Substitutions in a nanobody against thioredoxin

The target was thioredoxin from Candidatus Berkelbacteria, possibly a single domain of the protein: MNENIELLDFYAEWCGPCQMMKPIIEELEKEIGDKVKITKVNVDENQNLASEYEVMSLPTFIIKKDKQIVDKISGEISKSELMKKLV

The starting nanobody, numbered sequentially along its chain: EVQLVESGGGLVQAGGFLRLSCELRGSTLSGYSVAWFRQAPGKEREFVAGMASGTKYAEFVKGRFTISRDNAKSTVYLQMSSLKPEDTAIYFCARFSRNGYFTLARAAEYWGRGTQVTVSS

Nothing was tested at the bench; all structures and effects on binding are model predictions.

1. The first mutant changed tyrosine 101 to arginine and arginine 106 to lysine, both in the nanobody's CDR3. Predicted affinity decreased. Tyr101 had nestled among target Trp14, Val43, Met56 and Leu58, while Arg106 had hydrogen-bonded to target Ser51. The mutant could not be placed reliably, perhaps because a charge suited those hydrophobic surroundings poorly.

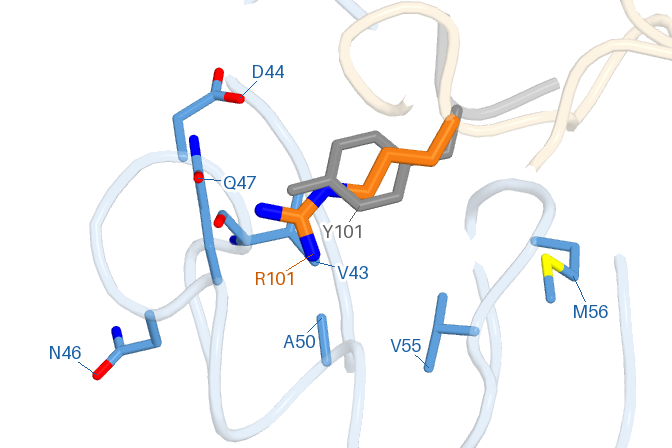
Tyrosine 101 to arginine, overlaid on the parent's pose near target Val43 and Met56, with the old side chain gray, the new orange and target residues blue. The close-ups each come from a single predicted structure, whose polar contacts are dashed; some don't hold up in repeat predictions, and the text doesn't count them.

2. Changing glycine 100 to serine and leucine 104 to valine, also in CDR3, lowered predicted affinity. Both original residues had only grazed the target around Met56. No dependable pose emerged, and such faint contacts did not explain the loss.

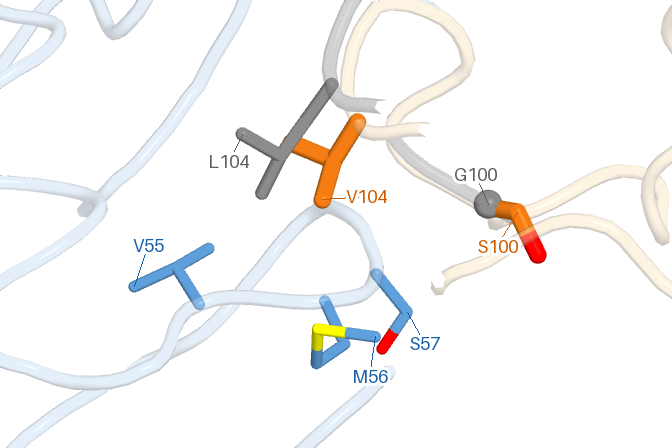
Glycine 100 to serine and leucine 104 to valine, near target Val55, Met56 and Ser57.

3. With glycine 100 to aspartate and tyrosine 101 to tryptophan, predicted affinity fell, and the pose was uncertain. Tryptophan lacks the hydroxyl that probably linked Tyr101 to the backbone of target Val43, and aspartate added charge where there had been no side chain. Either could have been responsible.

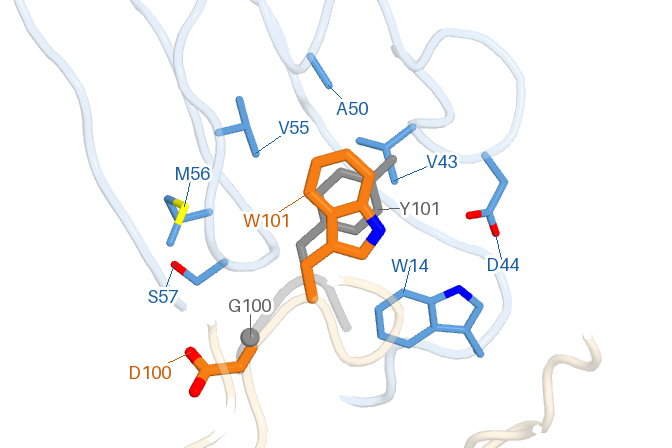
Glycine 100 to aspartate and tyrosine 101 to tryptophan, near target Trp14, Val43 and Met56.

4. Serine 53 to alanine, in CDR2, decreased predicted affinity. Ser53 had hydrogen-bonded to the backbone of target Trp14 and Gly16. Alanine removes only the hydroxyl, so that group likely helped position the loop, although the mutant gave no trustworthy pose to inspect.

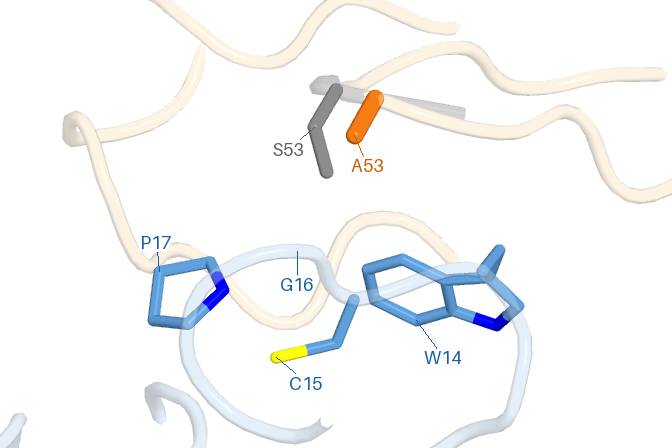
Serine 53 to alanine, beside target Trp14 and Gly16.

5. Tyrosine 101 to leucine increased predicted affinity. Leucine gave up the hydrogen bond to target Val43 but kept the backbone bond to Met56 and lay against Trp14, Val43, Val55 and Leu58, suggesting that hydrophobic filling mattered more than the hydroxyl. Nanobody Leu104 also reached target Gln47, and nanobody Arg106 bonded to the target's Ala50 backbone. This mutant became the parent sequence.

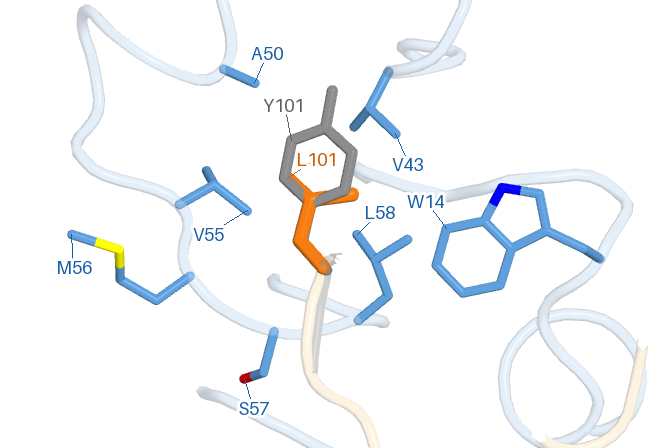
Tyrosine 101 to leucine, among target Trp14, Val43, Val55 and Leu58.

6. The next mutant combined asparagine 99 to histidine with leucine 101 to lysine, and predicted affinity dropped sharply. Asn99, in CDR3, had paired backbone to backbone with target Leu58. No reliable pose remained. Burying a charge at 101 was a plausible cause, though histidine may have contributed.

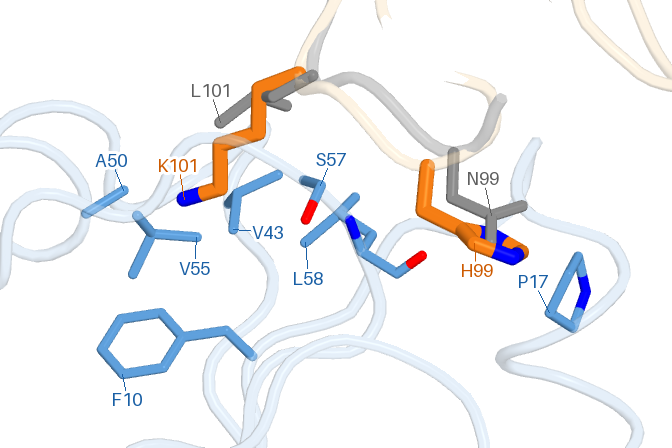
Asparagine 99 to histidine and leucine 101 to lysine, overlaid on the parent's pose near target Pro17, Val43 and Leu58.

7. Glycine 54 to leucine, in CDR2, left predicted affinity essentially unchanged. A backbone hydrogen bond to target Trp14 gave way to nonpolar contact. Nanobody Thr103 also met Trp14, but Ala52 and Ser53 lost their hold on it, so gains and losses apparently balanced. The parent sequence was kept.

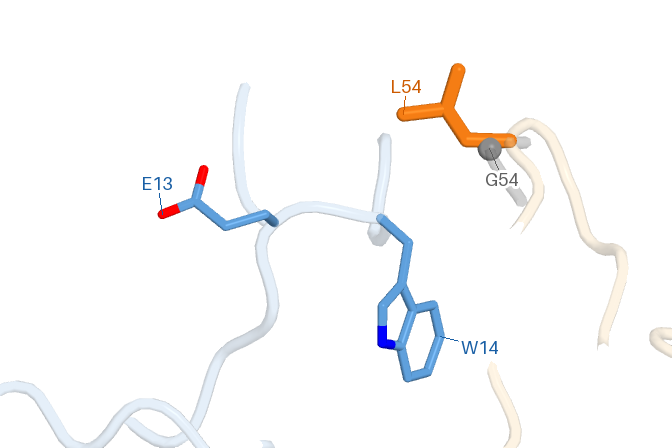
Glycine 54 to leucine, beside target Glu13 and Trp14.

8. Glycine 100 to methionine, together with phenylalanine 102 to tyrosine, brought a large decrease in predicted affinity and no credible pose. Gly100 had skimmed target Trp14, Met56 and Ser57, and neighbouring Phe102 had rested against Trp14. Methionine may have crowded the loop, or the added hydroxyl may have fitted badly.

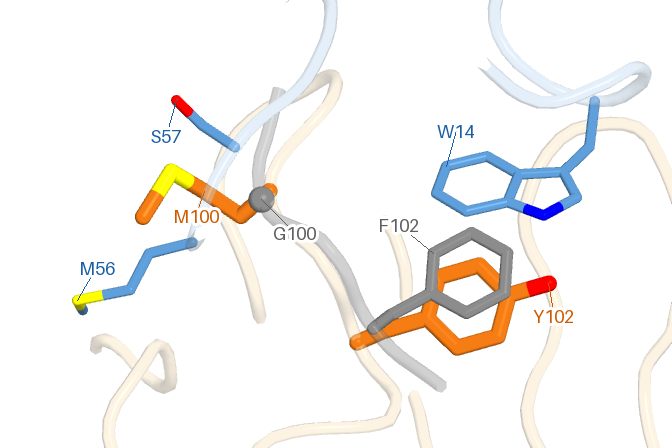
Glycine 100 to methionine and phenylalanine 102 to tyrosine, near target Trp14, Met56 and Ser57.

9. After serine 53 to tyrosine and lysine 56 to asparagine, both in CDR2, predicted affinity decreased greatly. The pose was unresolved. A bulky ring had replaced the small residue bonded to the target backbone, and neutral asparagine could not reproduce the salt bridge from Lys56 to target Asp44.

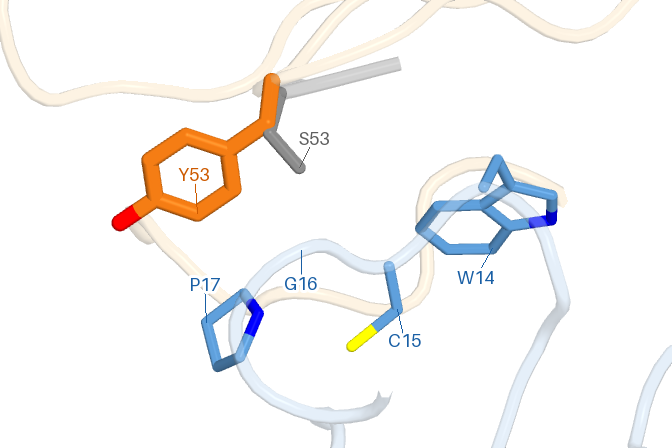
Serine 53 to tyrosine, beside target Trp14, Gly16 and Pro17.

10. Leucine 101 to tyrosine with leucine 104 to alanine raised predicted affinity, giving a new parent sequence. Tyr101 regained its bond to target Val43 and touched Ala50, Val55, Met56 and Leu58. Ala104 lost the contact with target Gln47, but nanobody Thr103 now leaned on target Trp14 and hydrogen-bonded to Asp44. Nanobody Ala52 and Ser53 let go of Trp14, and the Lys56 salt bridge disappeared. Only Ala104 distinguished this mutant from the starting sequence, so it accounted for the gain over the start, perhaps by letting CDR3 settle differently.

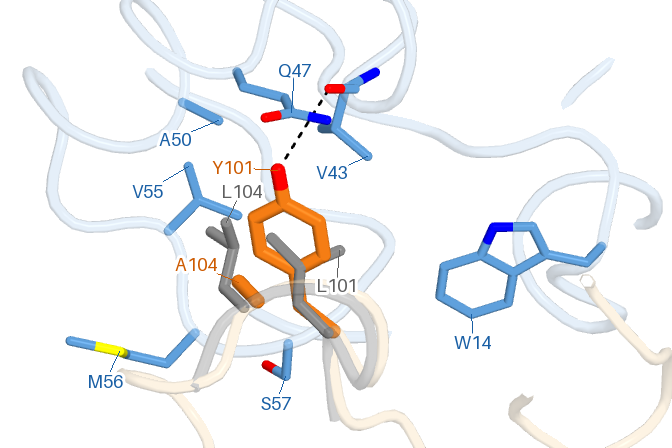
Leucine 101 to tyrosine and leucine 104 to alanine, near target Val43, Gln47 and Met56.

11. Pairing serine 53 to phenylalanine with glycine 54 to asparagine reduced predicted affinity. Asn54 still hydrogen-bonded to the backbone of target Trp14, but Phe53 forfeited serine's bond to target Gly16 and found no lasting contact. This again suggested that position 53 needed a small hydroxyl-bearing side chain.

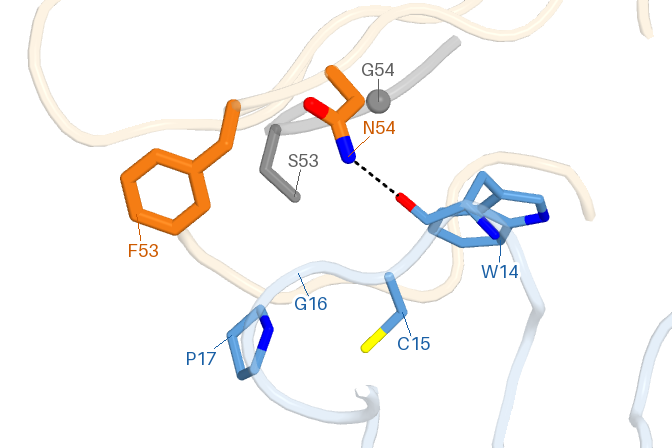
Serine 53 to phenylalanine and glycine 54 to asparagine, beside target Trp14 and Gly16.

12. With glycine 54 to leucine and phenylalanine 102 to methionine, predicted affinity increased. Leu54 now both pressed against target Trp14 and kept the backbone bond. Met102 preserved phenylalanine's contact with that ring, and nanobody Ala52 returned to it. Flexible nonpolar side chains may have enclosed the tryptophan more snugly, but neither substitution was tried alone in this background. Both entered the parent sequence.

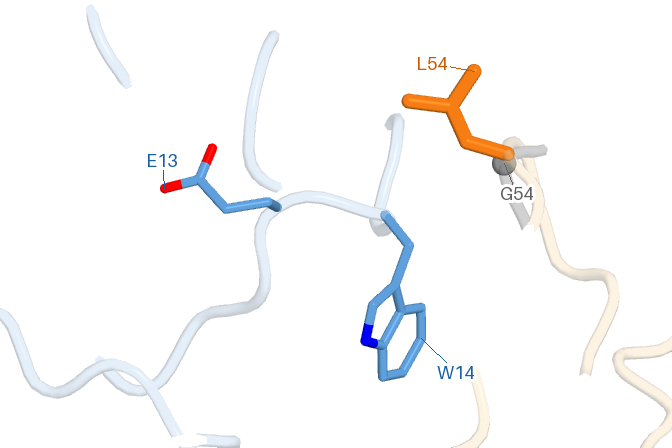
Glycine 54 to leucine, next to target Glu13 and Trp14.

13. Glycine 100 to valine plus tyrosine 101 to tryptophan decreased predicted affinity steeply. Val100 still only brushed the target. Trp101 reached target Gln47 but lost the Val43 hydrogen bond and its packing with Val55 and Met56. Nanobody Asn99 left target Pro17, and nanobody Arg106 swapped its bond to target Ala50 for one to Ser51. The added bulk seemed to have shifted CDR3.

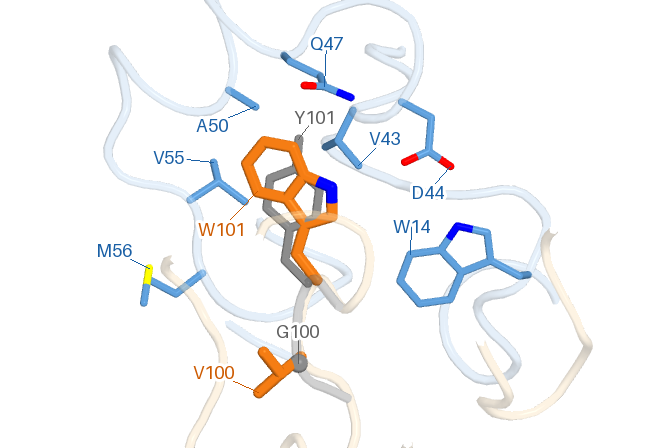
Glycine 100 to valine and tyrosine 101 to tryptophan, near target Trp14, Val43 and Gln47.

14. Tyrosine 101 to arginine, on its own, caused a large fall in predicted affinity and left no convincing pose. Tyrosine had been surrounded by six largely nonpolar target residues, which probably could not compensate for stripping water from a charged group.

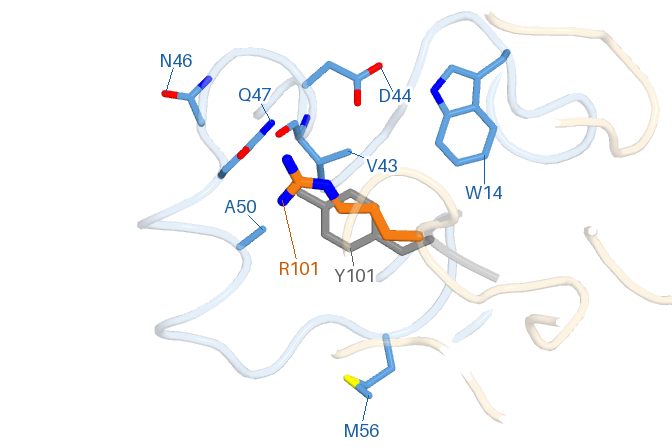
Tyrosine 101 to arginine, overlaid on the parent's pose near target Trp14, Val43 and Met56.

15. Glycine 100 to valine alone also cut predicted affinity heavily, with no reliable pose. Gly100 hardly touched the target, so it may instead have allowed a tight approach or an unusual backbone bend. Valine's effect meant that tryptophan could not be assigned the loss in mutant 13.

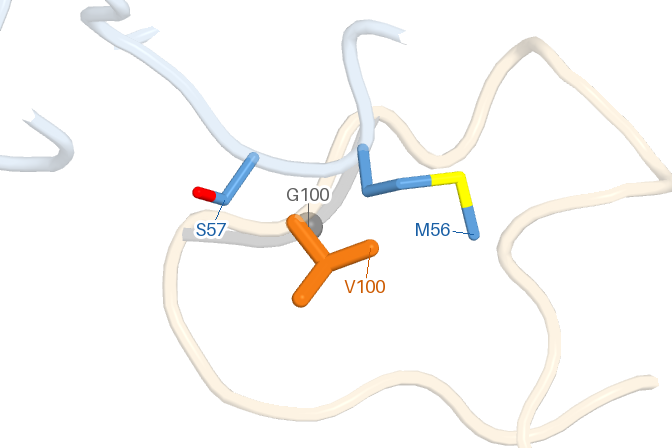
Glycine 100 to valine, near target Met56 and Ser57.

16. Serine 53 to threonine with serine 97 to aspartate made little difference to predicted affinity. Thr53 kept the hydrogen bond to target Gly16 and added nonpolar contact there. In CDR3, Asp97 lost serine's faint touch on target Ser57, and Asn99 slipped off target Pro17. The parent sequence stood.

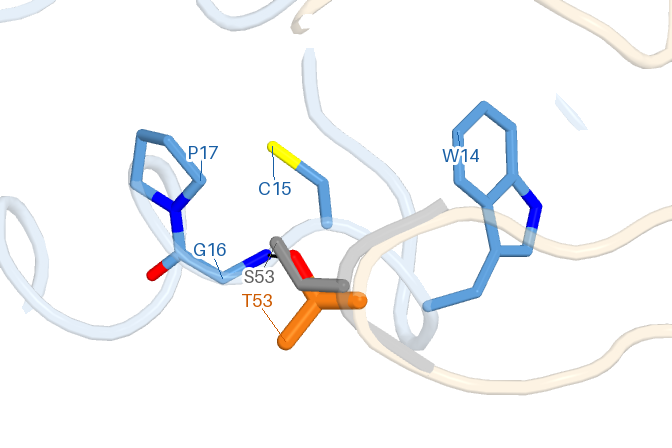
Serine 53 to threonine, beside target Gly16 and Pro17.

Mutant 12 was the best overall, with a confidently modelled interface and predicted affinity far above that of the start. It carried glycine 54 to leucine, phenylalanine 102 to methionine and leucine 104 to alanine: EVQLVESGGGLVQAGGFLRLSCELRGSTLSGYSVAWFRQAPGKEREFVAGMASLTKYAEFVKGRFTISRDNAKSTVYLQMSSLKPEDTAIYFCARFSRNGYMTAARAAEYWGRGTQVTVSS

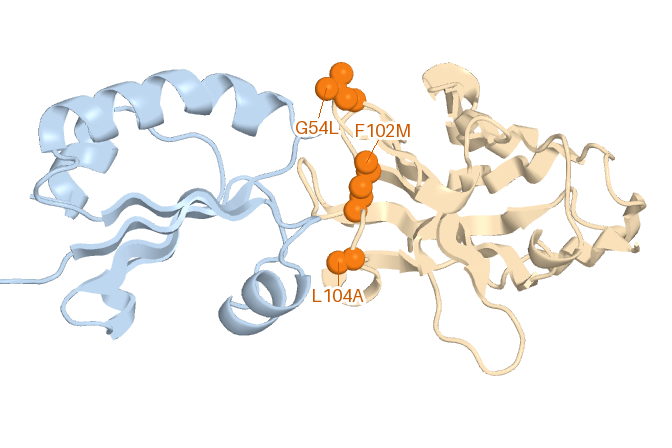
The final complex, with the target pale blue, the nanobody pale orange and side chains differing from the start as orange spheres.

The predictions favored a hydrophobic, uncharged residue at nanobody position 101, tyrosine or leucine, filling the patch around target Val43, Val55, Met56 and Leu58. They also favored surrounding target Trp14, as nanobody Ala52, Leu54, Lys56, Met102 and Thr103 did. Position 53 suited a small hydroxyl-bearing residue facing target Gly16, position 100 suited glycine, and position 104 did better with alanine than leucine beside Tyr101. Hydrogen bonds from nanobody Asn99, Tyr101 and Arg106 to the target backbone completed the interface, whereas the salt bridge to target Asp44 appeared dispensable. The predictions argued against positive charge at 101, any of the side chains tried at 100, and alanine or an aromatic ring at 53.